# Editing a minibinder against a bacterial four-helix bundle protein

An arginine stands out on the target, a bacterial four-helix bundle protein: in the starting complex, it pairs with two acidic binder side chains while lying against a phenylalanine. All structures and outcomes here are computed from predicted interfaces, not measured.

Target sequence: METQIKEKIDKHVLIKRTKDFAHRCVKLCKALPEDWLGRHVRSQLMRCATSVAANYRAACISQTKPSFISKLGIVVEEADEACYWIEFIADEQLLTEHQCSGILHEAKELTSIFAASQKTARSNNKK

Starting minibinder, 88 residues: MTLEEIFEEIEKIFGDIEEVEIAKELVEKYKKGEITKEELKEIIKKYPSNKSYHIAFILEFIGDEYDIDEADELGDLVFELAFEVENE

Folding the sequences together gives this model.
């Protein structure tokens, strides 16, 4: 009973956190230049940020451990791709490092959290 | 803001992608009462689940950002149906 309640709360927190991350990506993308490169990067970052939030929500209601593990794999890949695009924005000076640093830190933290969660779920899926 | 203006902004945010166009069509039909849950599920069956989840998020974002209850309701419904279709 208590373990199920804690798991529900933890999932709710990460669902909100991934949604908040996607909204922060919107804010970053609005500041991008309106040229072809800025529009391309915006589309790429928004696709992967959206995918993180949506696929984590889907992972949380998965009916089986293999399905949960599979969905987390997608979330990890998309969060890591979000890191790539945010780094690209800073490296190409489309925005300043100061504008990118906080959201990049969050993208890296999310990637680590979901990779660790997937590793733990794989270890527990022996049963 | 008009729905057309909202979707112009959404396209600027999410890119010129099919999911934005689908979201626009669904919101228009849903507001007019021109689509049933059964019809919506048949539309969703045409897409990979990832695409349907993406559409659901865009709808939810529109509902939150522009305070459109119909978009929020539709976003949750699309997510639920996408999950059902994925697990059938």
């Amino acid at each position: 009973m208590e373990t199920q309640i804690k798991e529900k709360i933890d999932k709710h927190v990460l669902i909100k956190r991934t949604k908040d991350f996607a909204h922060r990506c919107v804010k970053l993308c609005k500041a991008l230049p309106e040229d072809w490169l800025g529009r391309h990067v915006r589309s790429q970052l928004m696709r992967c940020a959206t995918s993180v939030a949506a696929n984590y929500r889907a992972a949380c209601i998965s009916q089986t451990k293999p399905s949960f593990i599979s969905k987390l794999g997608i979330v990890v890949e998309e969060a890591d791709e979000a890191c790539y695009w945010i780094e690209f924005i800073a490296d190409e000076q489309l925005l300043t490092e100061h504008q990118c640093s906080g959201i990049l830190h969050e993208a890296k933290e999310l990637t680590s959290i979901f990779a660790a969660s997937q590793k733990t779920a794989r270890s527990n899926n022996k049963k | 803001m008009t729905l057309e203006e909202i979707f112009e902004e959404i396209e600027k945010i999410f890119g010129d992608i099919e999911e934005v166009e689908i979201a626009k069509e669904l919101v228009e039909k849903y507001k007019k009462g021109e689509i049933t849950k059964e019809e919506l599920k048949e539309i969703i069956k045409k897409y990979p689940s990832n695409k349907s989840y993406h559409i659901a998020f865009i709808l939810e974002f529109i509902g939150d950002e522009y305070d459109i209850d119909e978009a929020d309701e539709l976003g949750d419904l699309v997510f639920e149906l996408a999950f059902e279709v994925e697990n059938e």

That arginine is target Arg57. Beside it, the target's small Ala22, Thr50, Ala53 and Ala54 face the binder's fourth helix, with the first and fifth helices touching neighbouring surfaces. Below, residues belong to the binder unless marked as the target's. Each trial edits the parent, meaning the best design so far.

## Asn50Glu + Tyr30Met + Glu60Phe + Phe83Lys

Q: Asn50 hydrogen-bonds to target Asn55, Glu60 forms salt bridges with target Lys19 and Arg57, and Phe83 rests against target Ile61 and Ser62. Tyr30 has no lasting target contact. Where does this variant stand relative to the parent?

A: Far behind in predicted binding. No reliable bound arrangement emerges. Losing the salt bridges may contribute, but the four edits cannot be separated.

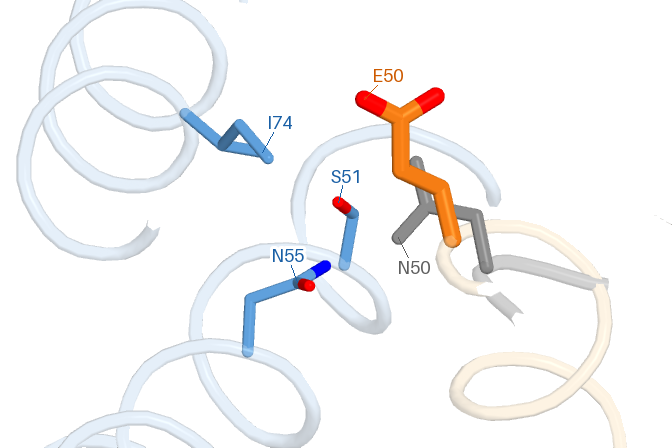
Asn50Glu, with the old side chain gray, the new one orange, and target Ser51, Asn55 and Ile74 blue. These views use one predicted model apiece and draw its polar contacts as dashes; a bond that most other predictions lack is treated as absent in the text.

## Asn50Leu + His54Tyr + Phe57Met + Asp76Tyr

Q: Asn50 bonds to target Asn55, His54 lies against target Arg47 and Thr50, Phe57 covers target Ala22, Thr50 and Ala53, and Asp76 pairs with target Arg57. Do these edits make a better or a worse binder?

A: A far worse binder, as modelled. Tyr54 keeps the histidine's neighbours, but Leu50 only grazes target Asn55, Met57 shifts to target Ala54, and Tyr76 meets target Arg57 without a salt bridge. Several losses probably add up.

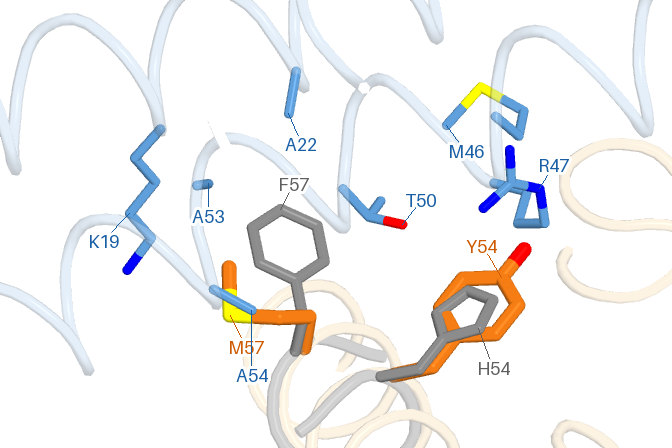
Phe57Met + His54Tyr near target Ala22, Arg47, Thr50, Ala53 and Ala54.

## Tyr53Val

Q: Tyr53, on the fourth helix, sits against target Ala54 and Ala58. Does valine improve recognition of the target?

A: Yes, predicted recognition improves, and the edit is carried forward. Val53 touches both alanines plus target Asn55, while Ile17 gains target Ser43 and Arg47. The smaller side chain may let the binder settle more comfortably, despite losing the Asn50 hydrogen bond and Asp76 salt bridge.

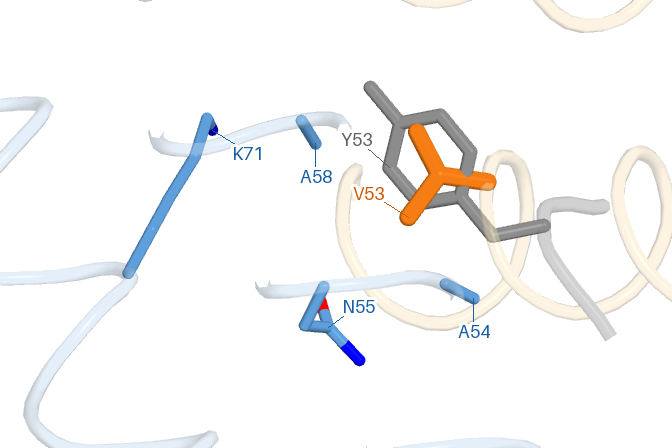
Tyr53Val beside target Ala54, Asn55, Ala58 and Lys71.

## Phe61Leu

Q: Phe61, two turns further along, contacts target His23 and Val26. What is the verdict on leucine?

A: Favourable: predicted binding goes up, and Leu61 joins the parent. It keeps both neighbours, while His54 gains hydrogen bonds to the backbone of target Arg47 and Ser51. Leucine plausibly supplies hydrophobic contact with less bulk, helping the rest of the helix fit.

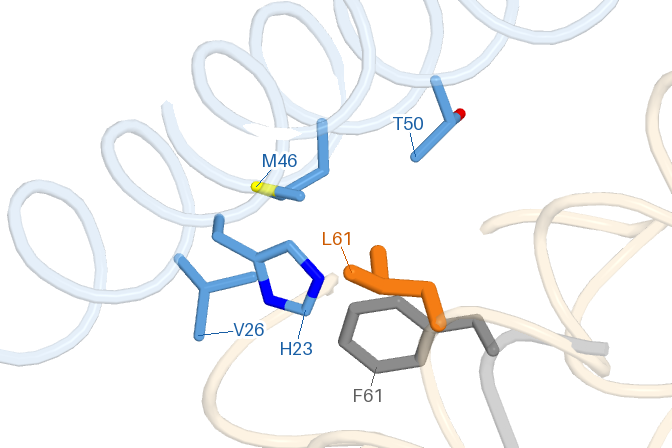
Phe61Leu among target His23, Val26, Met46 and Thr50.

## Phe14Asp + Gly15Asp + Ile17Gln + Leu61Thr

Q: Phe14 touches target Met46. In the following loop, Gly15 skims target Arg39, Arg42 and Ser43, and Ile17 meets target Ser43, Met46 and Arg47. Leu61 contacts target His23 and Val26. How would these edits change the interaction?

A: They are predicted to weaken it greatly. The binder can no longer be placed with confidence. Replacing three hydrophobic side chains with polar ones probably removes useful cover from target Met46 and Val26.

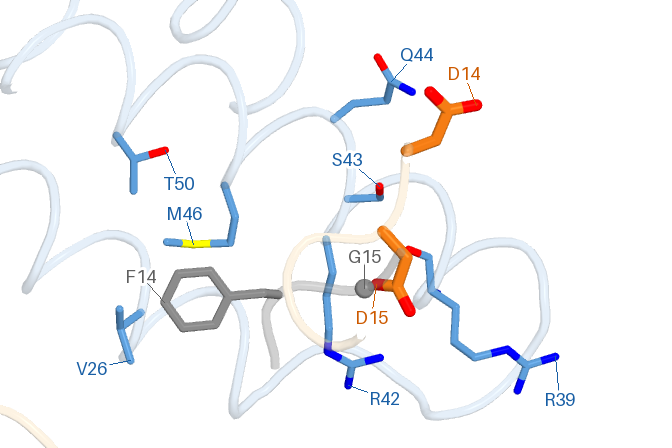
Phe14Asp + Gly15Asp, laid onto the parent's pose, near target Arg39, Arg42, Ser43 and Met46.

## Phe83Asn

Q: Phe83, on the fifth helix, now leans on target Ile61 and Gln63. Where does the asparagine variant stand?

A: About level with the parent in predicted binding, so the parent stays. Asn83 still reaches target Ile61, suggesting that the aromatic ring is dispensable.

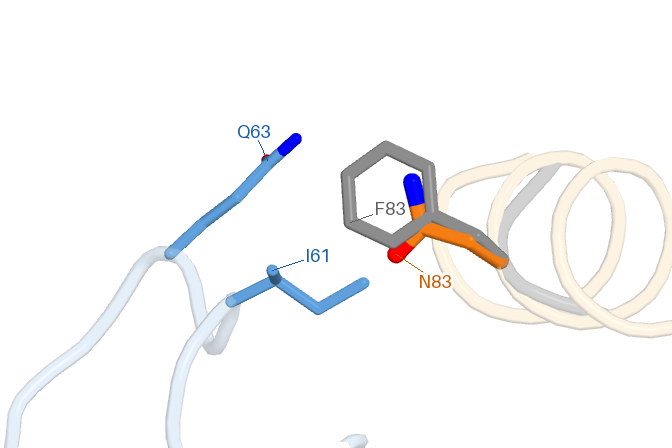
Phe83Asn next to target Ile61 and Gln63.

## Glu60Tyr

Q: Glu60, on the fourth helix, bridges target Lys19 and Arg57. Does tyrosine make this a better or a worse binder?

A: A worse binder, by prediction. Tyr60 lies against target Arg57, but both salt bridges disappear, as does the His54 bond to target Ser51. A neutral ring seems a poor substitute for a carboxylate between two positive charges.

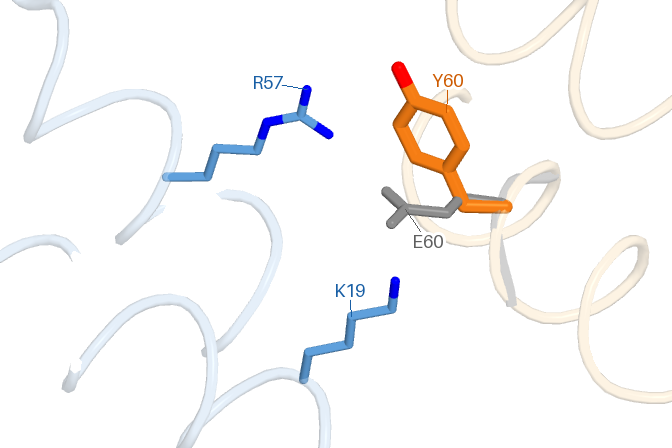
Glu60Tyr with target Lys19 and Arg57.

## Lys12Glu + Phe14Val + His54Gly + Phe83Asn

Q: The Lys12 backbone bonds to target Arg42, Phe14 touches target Met46, His54 hydrogen-bonds to target Arg47, Thr50 and Ser51, and Phe83 meets target Ile61 and Gln63. Do these edits improve recognition?

A: No, predicted recognition worsens sharply. Val14 and Gly54 lose consistent contact, while Glu12 and Asn83 only brush the target. Since Phe83Asn alone is tolerated, the shortened side chains at 14 and 54 are likelier causes. Glycine may also destabilize the helix.

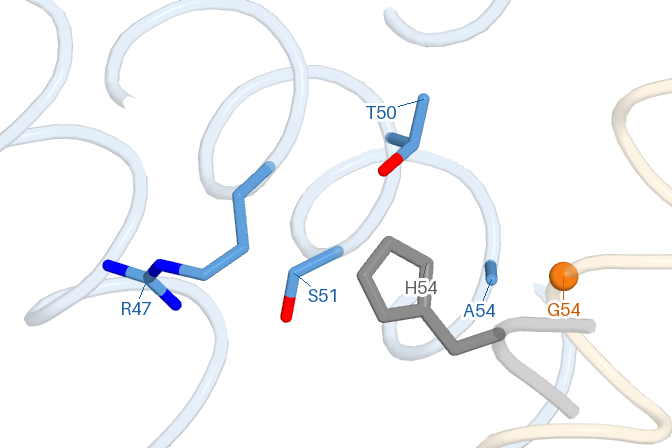
His54Gly opposite target Arg47, Thr50, Ser51 and Ala54.

## Gly15Met + Asn50Thr + His54Leu + Phe79Tyr

Q: Gly15 and Asn50 touch the target only lightly, His54 bonds to target Arg47, Thr50 and Ser51, and Phe79 covers target Arg57, Ala58 and Ile61. What verdict does this set earn?

A: Strongly unfavourable: computed binding goes down. Met15, Thr50 and Leu54 make only glancing contacts, and Tyr79 retains just target Arg57. A new salt bridge from Glu65 to target Lys30 does not compensate. Losing the histidine's hydrogen bonds is a plausible cause, though it is not isolated.

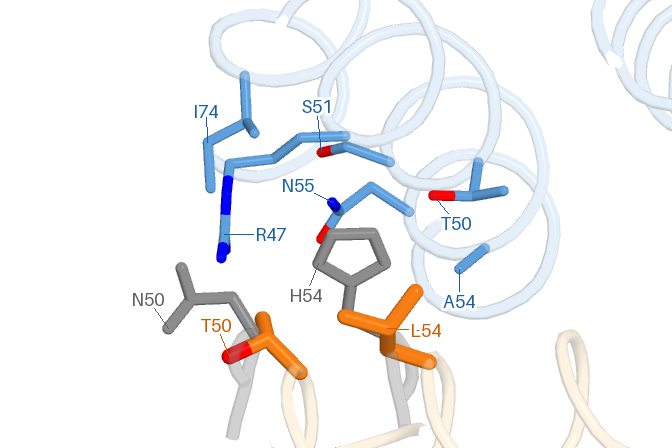
His54Leu + Asn50Thr near target Arg47, Thr50, Ser51 and Asn55.

## Ile13Glu

Q: Ile13, on the first helix, rests on target Val26 and Lys30. How would glutamate change the interaction?

A: It is expected to weaken it. Glu13 keeps both neighbours and adds a salt bridge to target Lys30, but His54 loses its bond to target Arg47, and Glu65 lets go of target His23. The new ion pair may not repay the cost of putting charge beside a valine.

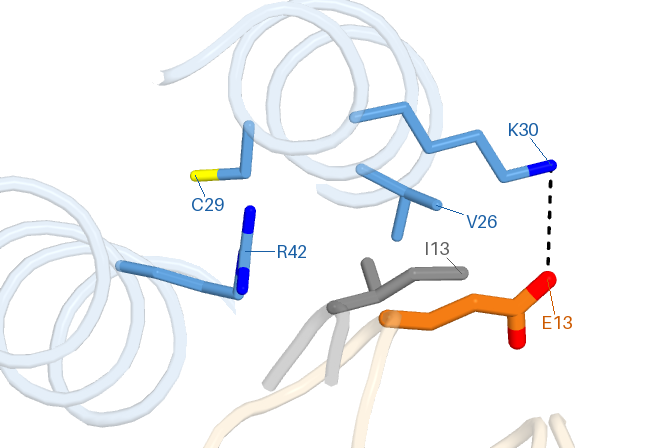
Ile13Glu beside target Val26, Cys29, Lys30 and Arg42.

## Lys12Glu

Q: Lys12, also on the first helix, bonds through its backbone to target Arg42. Where does reversing its charge leave the design?

A: Roughly level with the parent in modelled binding, and the edit is not kept. The bond survives, as suits a backbone contact, and Glu9 gains a salt bridge to target Lys30 without evident benefit.

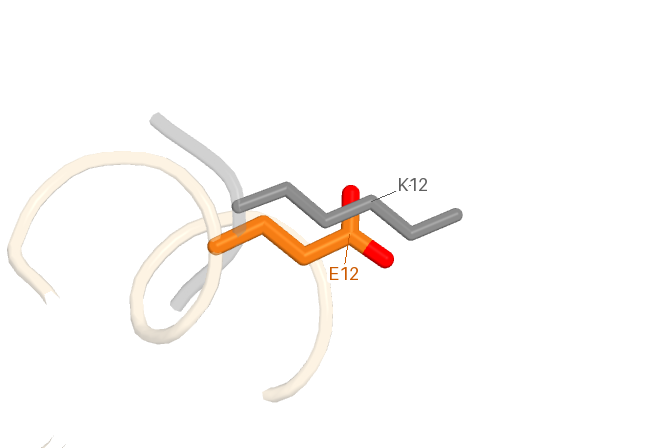
Lys12Glu, with no target residue close enough to draw.

## Lys12Glu + Ile17Asp + Phe57Ile + Phe83Asn

Q: Lys12 bonds to target Arg42, and Ile17 meets target Ser43, Met46 and Arg47. Phe57 spans target Lys19, Ala22, Thr50, Ala53 and Ala54, while Phe83 touches target Ile61 and Gln63. Is the edited binder better or worse?

A: A better binder, as predicted, and all four edits are carried forward. Ile57 keeps target Lys19, Ala53 and Ala54, Asp17 only grazes target Arg47, and Glu12 sits near the like charge of target Glu34. Asn50 regains its bond to target Asn55, and Val53 reaches target Arg57, though His54 loses its bonds to the target backbone. The edits at 12 and 83 are neutral alone, so the gain probably comes from 17, 57 or the combination.

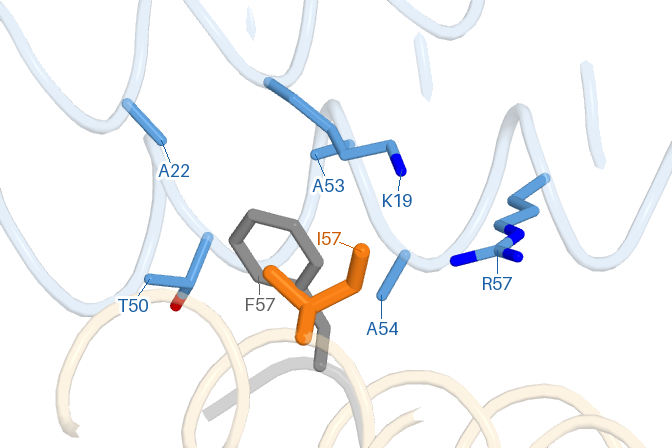
Phe57Ile among target Lys19, Ala22, Thr50, Ala53 and Ala54.

## Glu86Arg

Q: Glu86, near the end of the fifth helix, contacts target Ile61 and Gln63. Does arginine improve recognition?

A: No, modelled recognition becomes much worse. Arg86 touches target Ile61 and bonds to its backbone, while the Asn50 hydrogen bond and the packing of Glu60 against target Lys19 are lost. These contacts hardly explain so large a drop. Reversing a charge near a basic target surface may contribute.

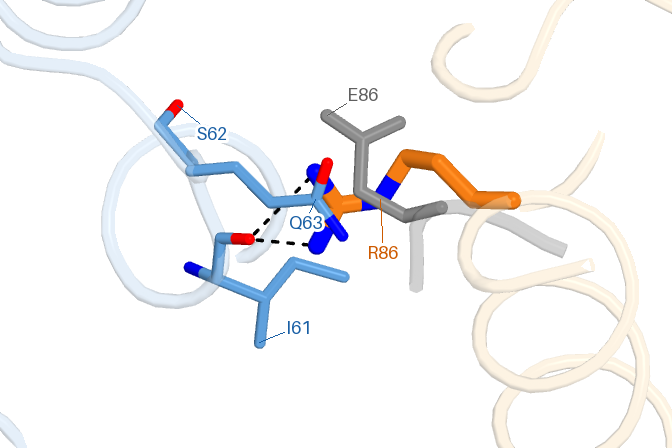
Glu86Arg alongside target Ile61, Ser62 and Gln63.

## Val53Tyr + Glu60Phe + Leu61Glu + Glu65Asp

Q: Val53 touches target Ala54, Arg57 and Ala58, and Leu61 meets target Ala22 and His23. Glu60 pairs with target Lys19 and Arg57, and Glu65 with target Lys30. What is the verdict on these fourth-helix edits?

A: Unfavourable: predicted binding falls steeply. The model finds no dependable placement for the binder. Removing charge at 60 while adding it at hydrophobic position 61 probably mismatches both spots.

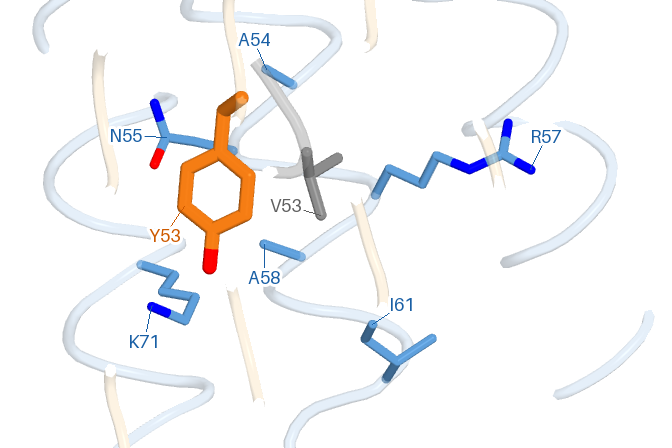
Val53Tyr near target Ala54, Arg57, Ala58 and Lys71.

## Asn50Glu + Val53Tyr + Ile57Phe + Phe79Leu

Q: Asn50 bonds to target Asn55, Val53 and Ile57 together cover target Ala53, Ala54 and Ala58, and Phe79 lies against target Arg57 and Ile61. How would this set change the interaction?

A: The prediction shows little change, and the parent stays. Glu50 approaches the like-charged target Glu78, Tyr53 meets target Ala58 and Lys71, Phe57 adds target Ala22 and Thr50, and Leu79 keeps its neighbours. Gains and losses may cancel. Rings at 53 and 57 appear tolerable in this combination.

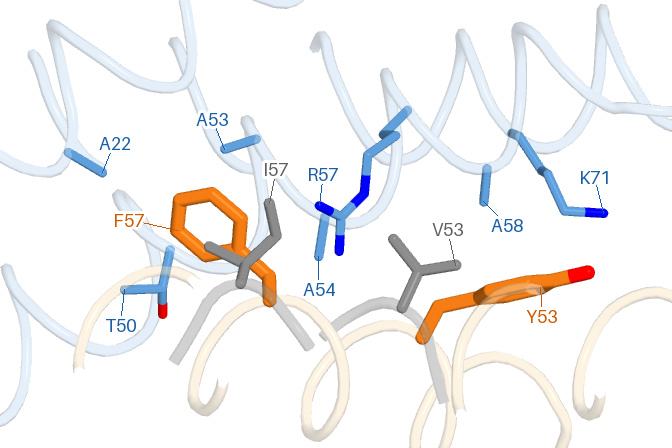
Ile57Phe + Val53Tyr facing target Ala22, Thr50, Ala54, Ala58 and Lys71.

## Ile57Tyr

Q: Ile57 nestles against target Lys19, Ala53 and Ala54. Where does tyrosine put the design relative to the parent?

A: Far behind in computed binding. Tyr57 adds target Ala22 and Thr50, but Asn50 loses its hydrogen bond and Val53 loses target Arg57. Phenylalanine reaches the same residues in the previous trial, so burying the hydroxyl may be the problem, although that trial's other edits blur the comparison.

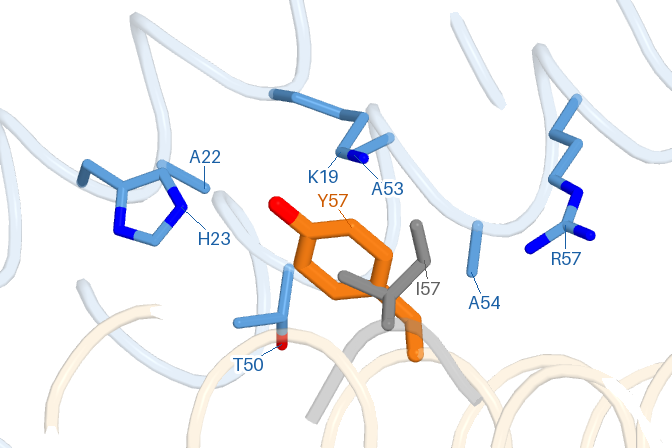
Ile57Tyr among target Lys19, Ala22, Thr50, Ala53 and Ala54.

## Leu61Phe

Q: Leu61 sits against target Ala22 and His23. Does restoring phenylalanine give a better or a worse binder?

A: A much worse binder, by prediction. Phe61 contacts target Val26 instead, Glu65 loses that same valine, and Glu12 loses its bond to target Arg42. Together with the earlier reverse edit, this suggests that the ring is too bulky here.

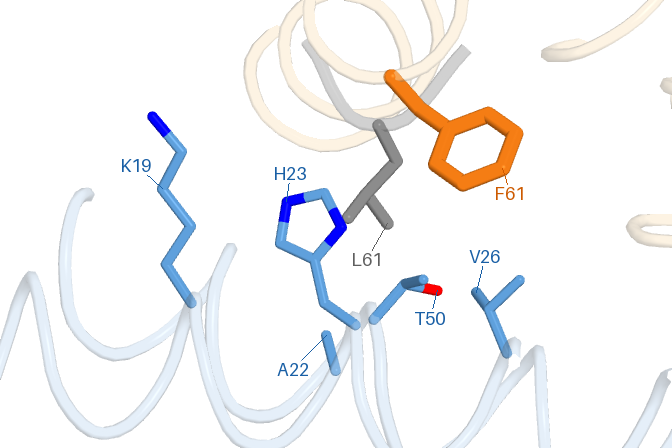
Leu61Phe beside target Ala22, His23 and Val26.

## The resulting design

The best design carries Lys12Glu + Ile17Asp + Tyr53Val + Phe57Ile + Phe61Leu + Phe83Asn. Its interface is modelled with confidence, and its predicted binding is far better than the starting design's.

Final sequence: MTLEEIFEEIEEIFGDDEEVEIAKELVEKYKKGEITKEELKEIIKKYPSNKSVHIAIILELIGDEYDIDEADELGDLVFELANEVENE

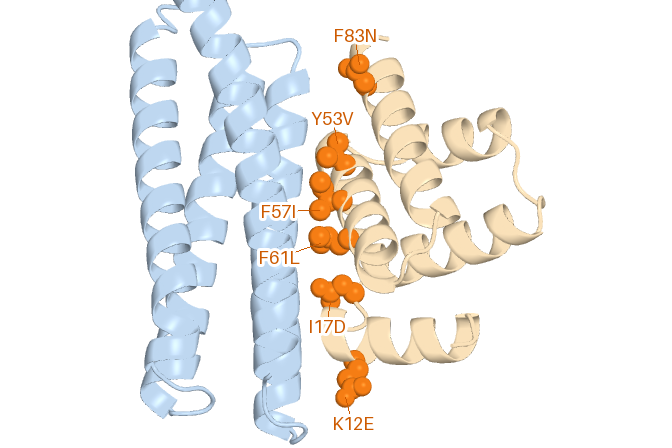
The whole final complex, with the target pale blue, the binder pale orange, and side chains that differ from the start as orange spheres.

## What this target wants from a binder

The predictions favour compact hydrophobic side chains along the fourth helix, facing the target's alanine-rich surface. Leucine at 61 has the firmest support, followed by valine at 53. Isoleucine at 57 is supported only as part of a group of edits.

Around that core, they favour glutamate at 60 to pair with target Lys19 and Arg57, and probably histidine at 54 to bond with target Thr50. On the flanks, hydrophobic Ile13, Phe14 and Phe79 extend the interface, though only position 13 is tested alone. Positions 12 and 83 appear more forgiving.

The predictions argue against phenylalanine at 61, tyrosine at 57 or 60, glutamate at 13 and arginine at 86, even where the new side chain gains a contact of its own.